# Reading a minibinder's interface with a blue copper domain protein

Target, a blue (type 1) copper domain-containing protein from Bacteroidota: MNVLRISLAAVSISLLLASCNNSGTTTNTETQAILPKSDTIIISEMKYTPDNITINKGDTLVFINNDIVSHDVTEENKAWTSSELKVGDAWKTVPEKSANYYCSIHVVMKGAFTVK

Starting binder, 63 residues: NQIIYSKEKKKFLKMLKKNKPSKLARYLQSLIKILENGELSEKEKEDLRIEFIYYFKIYEAQQ

Backbone model:
Amino acid sequence: MNVLRISLAAVSISLLLASCNNSGTTTNTETQAILPKSDTIIISEMKYTPDNITINKGDTLVFINNDIVSHDVTEENKAWTSSELKVGDAWKTVPEKSANYYCSIHVVMKGAFTVK
Amino acid sequence: NQIIYSKEKKKFLKMLKKNKPSKLARYLQSLIKILENGELSEKEKEDLRIEFIYYFKIYEAQQ
Repeated sequence: MNVLRISLAAVSISLLLASCNNSGTTTNTETQAILPKSDTIIISEMKYTPDNITINKGDTLVFINNDIVSHDVTEENKAWTSSELKVGDAWKTVPEKSANYYCSIHVVMKGAFTVK
Repeated sequence: NQIIYSKEKKKFLKMLKKNKPSKLARYLQSLIKILENGELSEKEKEDLRIEFIYYFKIYEAQQ
């Protein structure tokens, strides 16, 4: 039957499902993101927003200075820096490991990202 | 600059139009929040007071 629509439900669906897809263990919830993503951090009002973020390896972080003064993004031990980001500047990075960072111009501004 | 900051903060708060504050006004508000609520060294406080005094002069001139 299809009867049109009604019976169908039974249809196979079930069977299909047998789709055990199989690979039943192929994907688990802890699999890393399949496609790289981009996350944005806004610099405004003397802070990074969000100031703490978790990303996957391969993801891009974009910092946008939407404040009225220059800022930067500098790793806590100065291993790397965006250098000066003037008003309206953006800086992109693809981190390979977690970091704590700060603004070297305004050292009270702090943030962190975690790479899973 | 603690005394100067204290006087200019009071003046700023009286001038501030809370409906639609400019970016500069919001920046000055954020400096006040950090100075009053943050755990800062005296050097950090003095640096931010100097910054507030500088940008408040610009804000005042735009009013």

The site lies in the target's loops, which present hydrophobic Met46, Ile68, Val69, Val107 and Val108 among polar Glu45, Asn66, Asp67 and His106. The binder meets them mainly with helices 2 and 3. Every structure, gain and loss here is a computed estimate, not a measurement. All mutations are in the binder, and each design is compared with the parent sequence, the best so far.

## The middle of helix 2

Design 1. What does p.Tyr27Phe/p.Ser30Ala/p.Lys45Ala do to the starting binder?

Result: It is predicted to be very harmful. In the parent sequence, Tyr27 lies against the target's Met46, Asp67, Ile68 and Val69, Ser30 touches the target's Glu45, and Lys45 has no lasting partner. The mutations remove two hydroxyls and a charge, and no reliable binding position emerges.

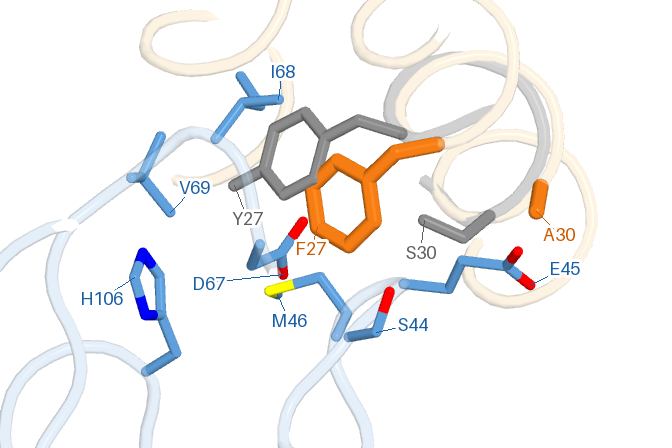
The p.Tyr27Phe/p.Ser30Ala mutations laid onto the parent's pose near target Glu45, Met46 and Ile68, with old side chains gray, new ones orange and target residues blue. Dashes in these pictures mark polar contacts in a single prediction; a bond that most other predictions lack is treated as absent in the text.

Design 2. How does p.Tyr27Phe/p.Ser30Ala fare alone?

Result: It also comes out far behind in the prediction, again without a dependable pose. Losing the binder's Lys45 is therefore not required for the drop. The hydroxyls might matter, but neither makes a hydrogen bond to the target in the starting model.

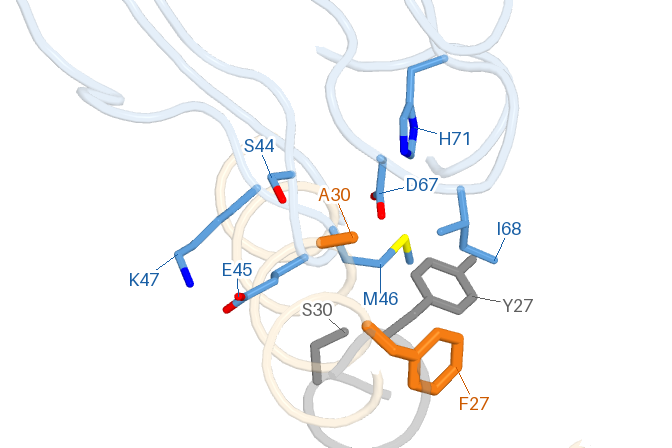
The p.Tyr27Phe/p.Ser30Ala mutations on the parent's pose, with target Glu45, Met46, Asp67 and Ile68.

Design 3. What is the effect of p.Ser30Ala/p.Tyr54Lys/p.Ile58Lys?

Result: This design is predicted to bind much more tightly and becomes the parent sequence. Ala30 touches the target's Glu45, as serine did, while positions 54 and 58 on helix 3 have no consistent target contact before or after. Alanine favors helices, and lysines suit exposed surfaces, but the contacts neither explain the gain nor single out a mutation.

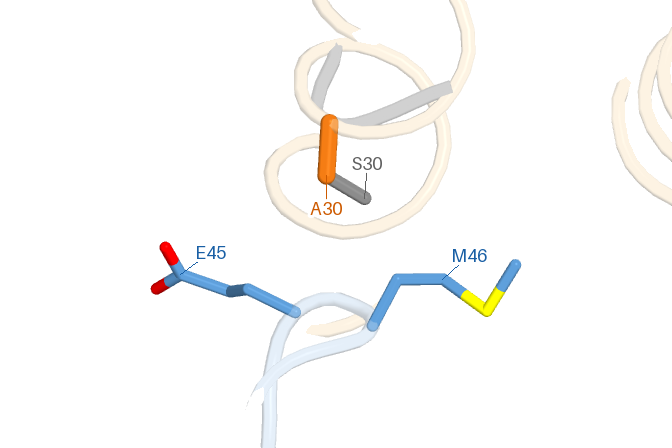
The p.Ser30Ala mutation beside target Glu45 and Met46.

Design 4. What happens with p.Tyr27Phe/p.Gly38Gln?

Result: The pair is predicted to be helpful, and both mutations are carried forward. Phe27 keeps all four of tyrosine's partners, and its nonpolar ring plausibly suits the target's Met46, Ile68 and Val69. Loop residue Gln38 grazes the target's Val108, where glycine had no contact, and the binder's Ile34 now reaches Val108 too. Phe27 and Ala30, unfavorable together earlier, now coexist, so their effect evidently depends on the rest of the sequence.

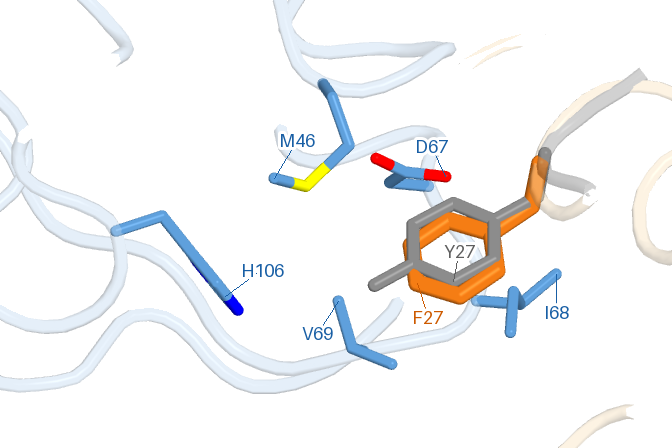
The p.Tyr27Phe mutation among target Met46, Asp67, Ile68 and Val69.

Design 5. How does p.Ala30Val/p.Ile34Val compare?

Result: By the score, it is greatly inferior. The parent's Ala30 rests on the target's Glu45 and Met46, and Ile34 spans Met46 and Val108; neither valine holds a contact. The binder shifts, losing a hydrogen bond from Lys23 to the target's Asn66 and Phe27's contact with Asp67. Branched valine may be too wide at 30, too short at 34, or both.

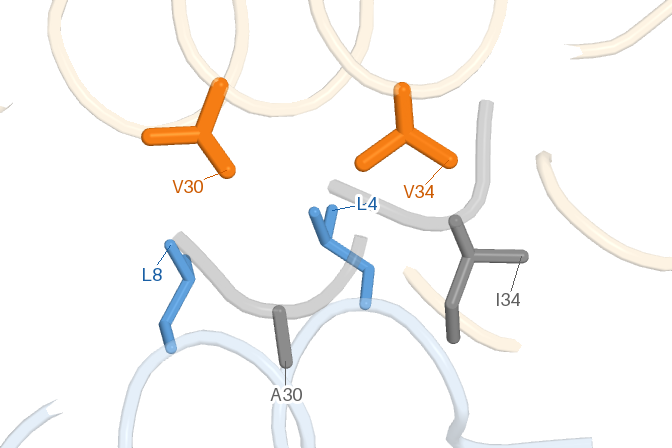
The p.Ala30Val/p.Ile34Val mutations, with the old binder laid onto the new pose and target Leu4 and Leu8 drawn.

## Around the hydrophobic patch

Design 6. What follows from p.Ala30Leu/p.Gln38Glu/p.Glu51Trp?

Result: The set is predicted to be severely damaging, and the binder cannot be placed with confidence. Tryptophan replaces the helix 3 carboxylate that hydrogen-bonds to the target's His106. Leucine adds bulk against the target's Glu45 and Met46, and Glu38 brings a charge near its Val108. Any of these could contribute.

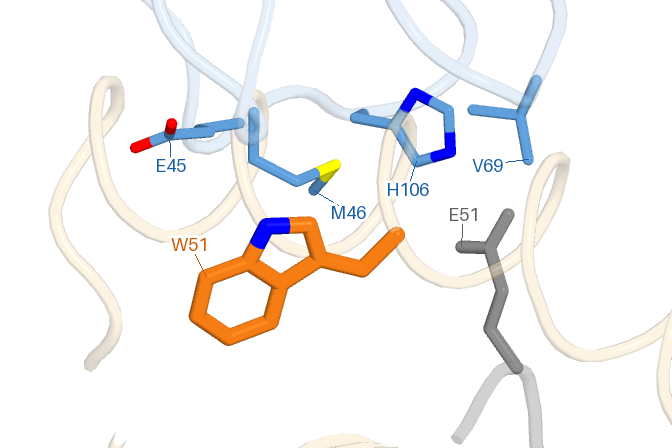
The p.Glu51Trp mutation on the parent's pose, near target Met46, Val69 and His106.

Design 7. What about p.Lys23Arg/p.Gln38Ser?

Result: Binding is predicted to be much weaker, with no trustworthy pose. The parent's Lys23, on helix 2, hydrogen-bonds to both the side chain and backbone of the target's Asn66 and leans on Ile68. Arginine keeps the charge, but its broad, flat tip may not fit that arrangement. Serine's shorter reach toward the target's Val108 could also matter.

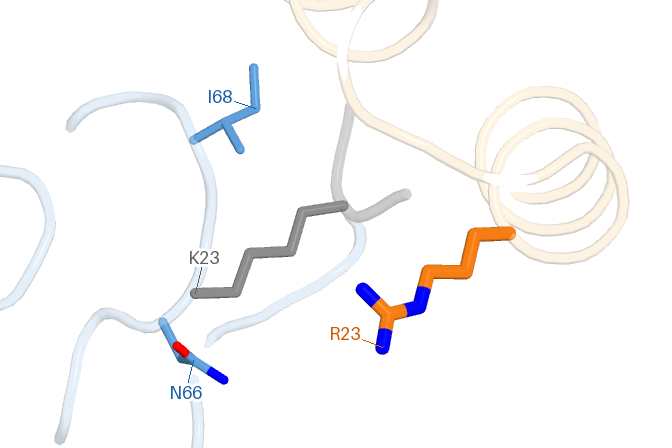
The p.Lys23Arg mutation on the parent's pose, beside target Asn66 and Ile68.

Design 8. Where does p.Phe27Asn/p.Ala30Tyr stand?

Result: It falls far behind in the prediction, and its placement is uncertain. Small, polar asparagine probably cannot cover the target's Met46, Ile68 and Val69 as Phe27 does. Tyrosine, meanwhile, puts a large ring where a single methyl group meets the target's Glu45 and Met46.

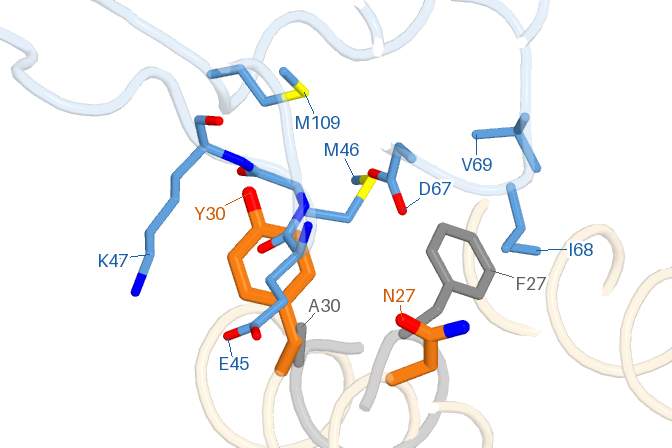
The p.Phe27Asn/p.Ala30Tyr mutations on the parent's pose, with target Glu45, Met46, Ile68 and Val69.

## The connecting loop and helix 3

Design 9. How does the binder respond to p.Gln38Glu/p.Leu40Met/p.Glu44Lys?

Result: These mutations are predicted to be strongly harmful, leaving no convincing pose. The parent's Gln38 and Leu40 only brush the target's Val108, and Glu44 just reaches its Val107. Such faint contacts do not explain so large a loss, though the altered charges might disturb the binder's own loop and helix.

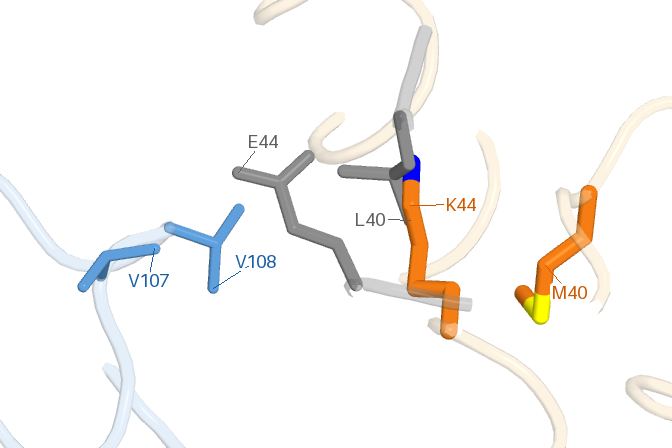
The p.Glu44Lys/p.Leu40Met mutations on the parent's pose, near target Val107 and Val108.

Design 10. What does p.Leu31Ile/p.Glu51Gln change?

Result: The design is predicted to bind far more weakly. Leu31 touches the target's Met46 and Glu51 hydrogen-bonds to its His106, but neither replacement keeps a stable contact, and the binder's Ile34 leaves Val108. Similar size is apparently not enough: isoleucine branches closer to the backbone, and glutamine is a weaker hydrogen-bond acceptor than glutamate.

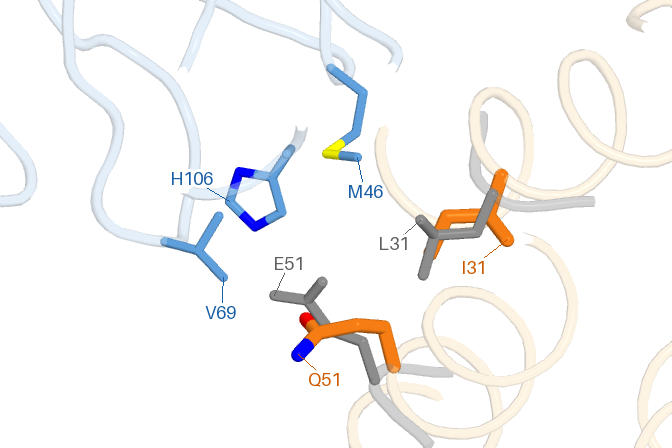
The p.Glu51Gln/p.Leu31Ile mutations with target Met46, Val69 and His106.

Design 11. How does p.Gln2Glu/p.Lys20Pro/p.Tyr55Leu perform?

Result: It is inferior by the score. Tyr55 covers the target's Ile68 and Val69, whereas leucine reaches only Ile68. The binder's Leu40 and Glu44 settle against the target's Val108 as Ile34 comes away. Losing the broad ring is a plausible cause, although positions 2 (helix 1) and 20 (a loop), neither contacting the target before or after, could act through the fold.

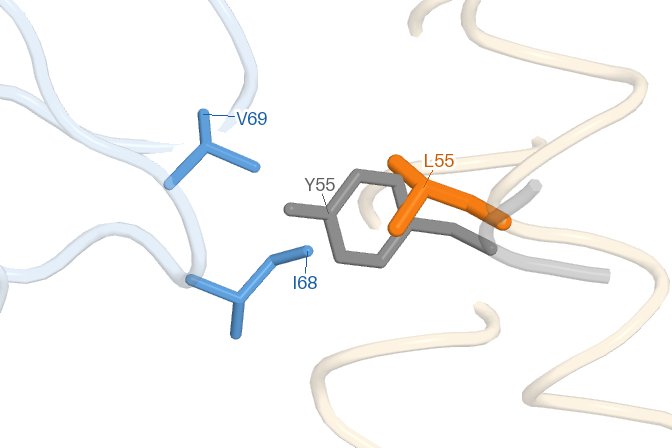
The p.Tyr55Leu mutation beside target Ile68 and Val69.

## Along the face of helix 2

Design 12. What is the outcome of p.Lys23Phe/p.Glu44Ala?

Result: The pair is predicted to be highly damaging, and no pose is well supported. Phenylalanine could in principle lie against the target's Ile68, but its ring cannot make Lys23's hydrogen bonds to Asn66. That seems a likelier cause than trimming Glu44, which hardly meets the target's Val107.

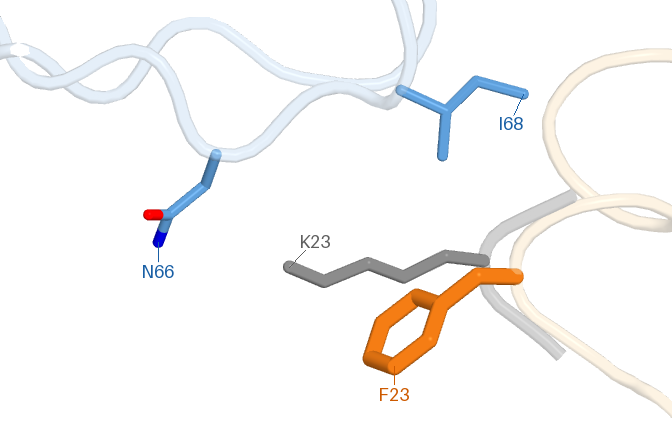
The p.Lys23Phe mutation with target Asn66 and Ile68.

Design 13. What does p.Leu31Phe/p.Gln38Arg/p.Glu44Phe bring?

Result: The prediction puts it far behind, without a credible binding position. All three side chains grow. Phe31 may crowd the target's Met46, where leucine fits, while Arg38 and Phe44 replace residues that only skim the target's Val108 and Val107. Their separate effects are unknown.

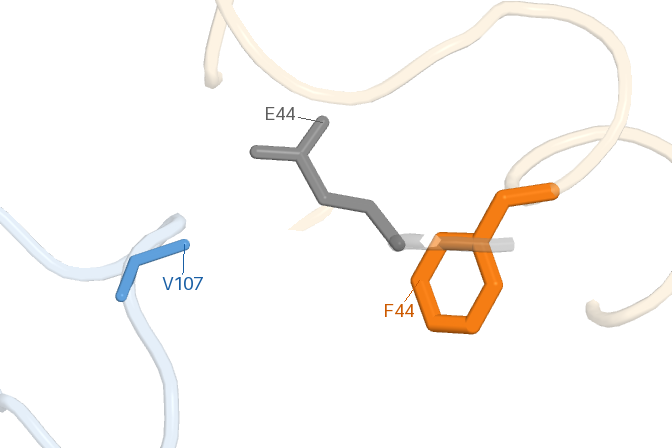
The p.Glu44Phe mutation on the parent's pose, near target Val107.

Design 14. How does p.Phe27Tyr/p.Leu48Phe play out?

Result: Much weaker binding is predicted. The parent's Leu48, on helix 3, scarcely reaches the target's Met46, but Phe48 takes over all four of Phe27's partners, leaving Tyr27 only Ile68. As the binder shifts, its Arg26 moves from the target's Glu45 to Asn66, its Lys33 meets Glu45, and Lys23 loses Ile68 and a hydrogen bond to Asn66. Since Tyr27 occupies the patch in design 3, competition from the new ring is the likelier explanation.

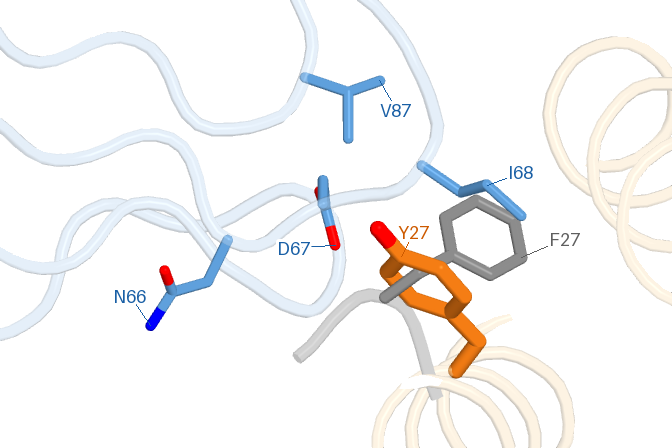
The p.Phe27Tyr mutation, with the old binder laid onto the new pose near target Asn66, Asp67 and Ile68.

Design 15. What comes of p.Ala30Asn/p.Leu31Phe?

Result: It is predicted to be very harmful, with the pose left unresolved. Both of the parent's residues sit against the target's Met46, and Ala30 also meets Glu45. Enlarging these neighbors together may overfill the space, and asparagine is less favorable than alanine in a helix.

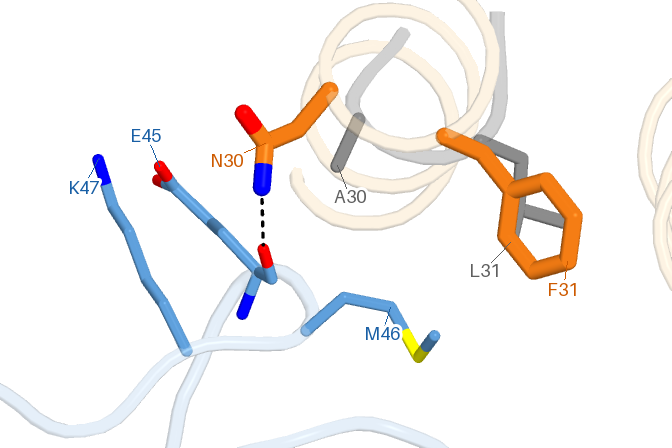
The p.Ala30Asn/p.Leu31Phe mutations with target Glu45, Met46 and Lys47.

Design 16. What is the effect of p.Phe27Trp/p.Leu31Phe/p.Ile34Met?

Result: This design is markedly inferior by the score. Trp27 still covers the target's Met46, Ile68 and Val69, and now hydrogen-bonds to Asp67. Phe31 and Met34 both touch Met46, but Met34 lacks isoleucine's contact with Val108. So much is retained that the contacts hardly explain the drop; the larger rings may simply fit less comfortably.

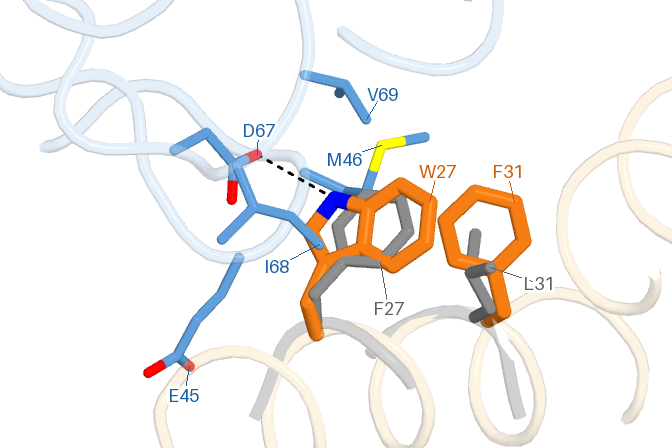
The p.Phe27Trp/p.Leu31Phe mutations among target Met46, Asp67, Ile68 and Val69.

## What the target wants from a binder

Design 4 is the best overall. It carries p.Tyr27Phe/p.Ser30Ala/p.Gly38Gln/p.Tyr54Lys/p.Ile58Lys, has a confidently modelled interface and is predicted to bind much more tightly than the starting binder.

Final sequence: NQIIYSKEKKKFLKMLKKNKPSKLARFLQALIKILENQELSEKEKEDLRIEFIKYFKKYEAQQ

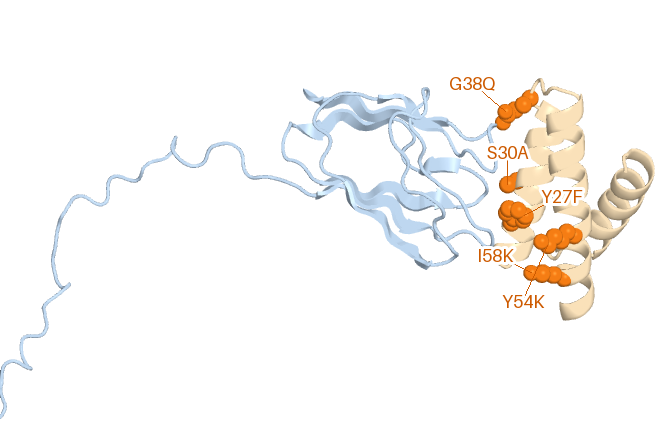
The whole final complex, with the target pale blue, the binder pale orange and side chains that differ from the start as orange spheres.

The predictions favor a close-fitting nonpolar face on helix 2: Phe27 across the target's Met46, Ile68 and Val69, small Ala30 against Glu45 and Met46, Leu31 on Met46, and Ile34 bridging Met46 and Val108. The binder's Leu24 adds contact with Ile68, and the ring of Tyr55 covers Ile68 and Val69.

Around this core, they favor charged side chains: Lys23 hydrogen-bonding to the target's Asn66, Arg26 in a salt bridge with Glu45, and Glu51 hydrogen-bonding to His106. Lysines at 54 and 58, off the interface, accompany the largest predicted gain.

They disfavor designs that enlarge positions 30 or 31, put a competing ring at 48, shrink the rings at 27 or 55, or replace Lys23, Ile34 or Glu51, even conservatively. Because the mutations come in groups, these preferences are inferences, and they may change with the surrounding sequence.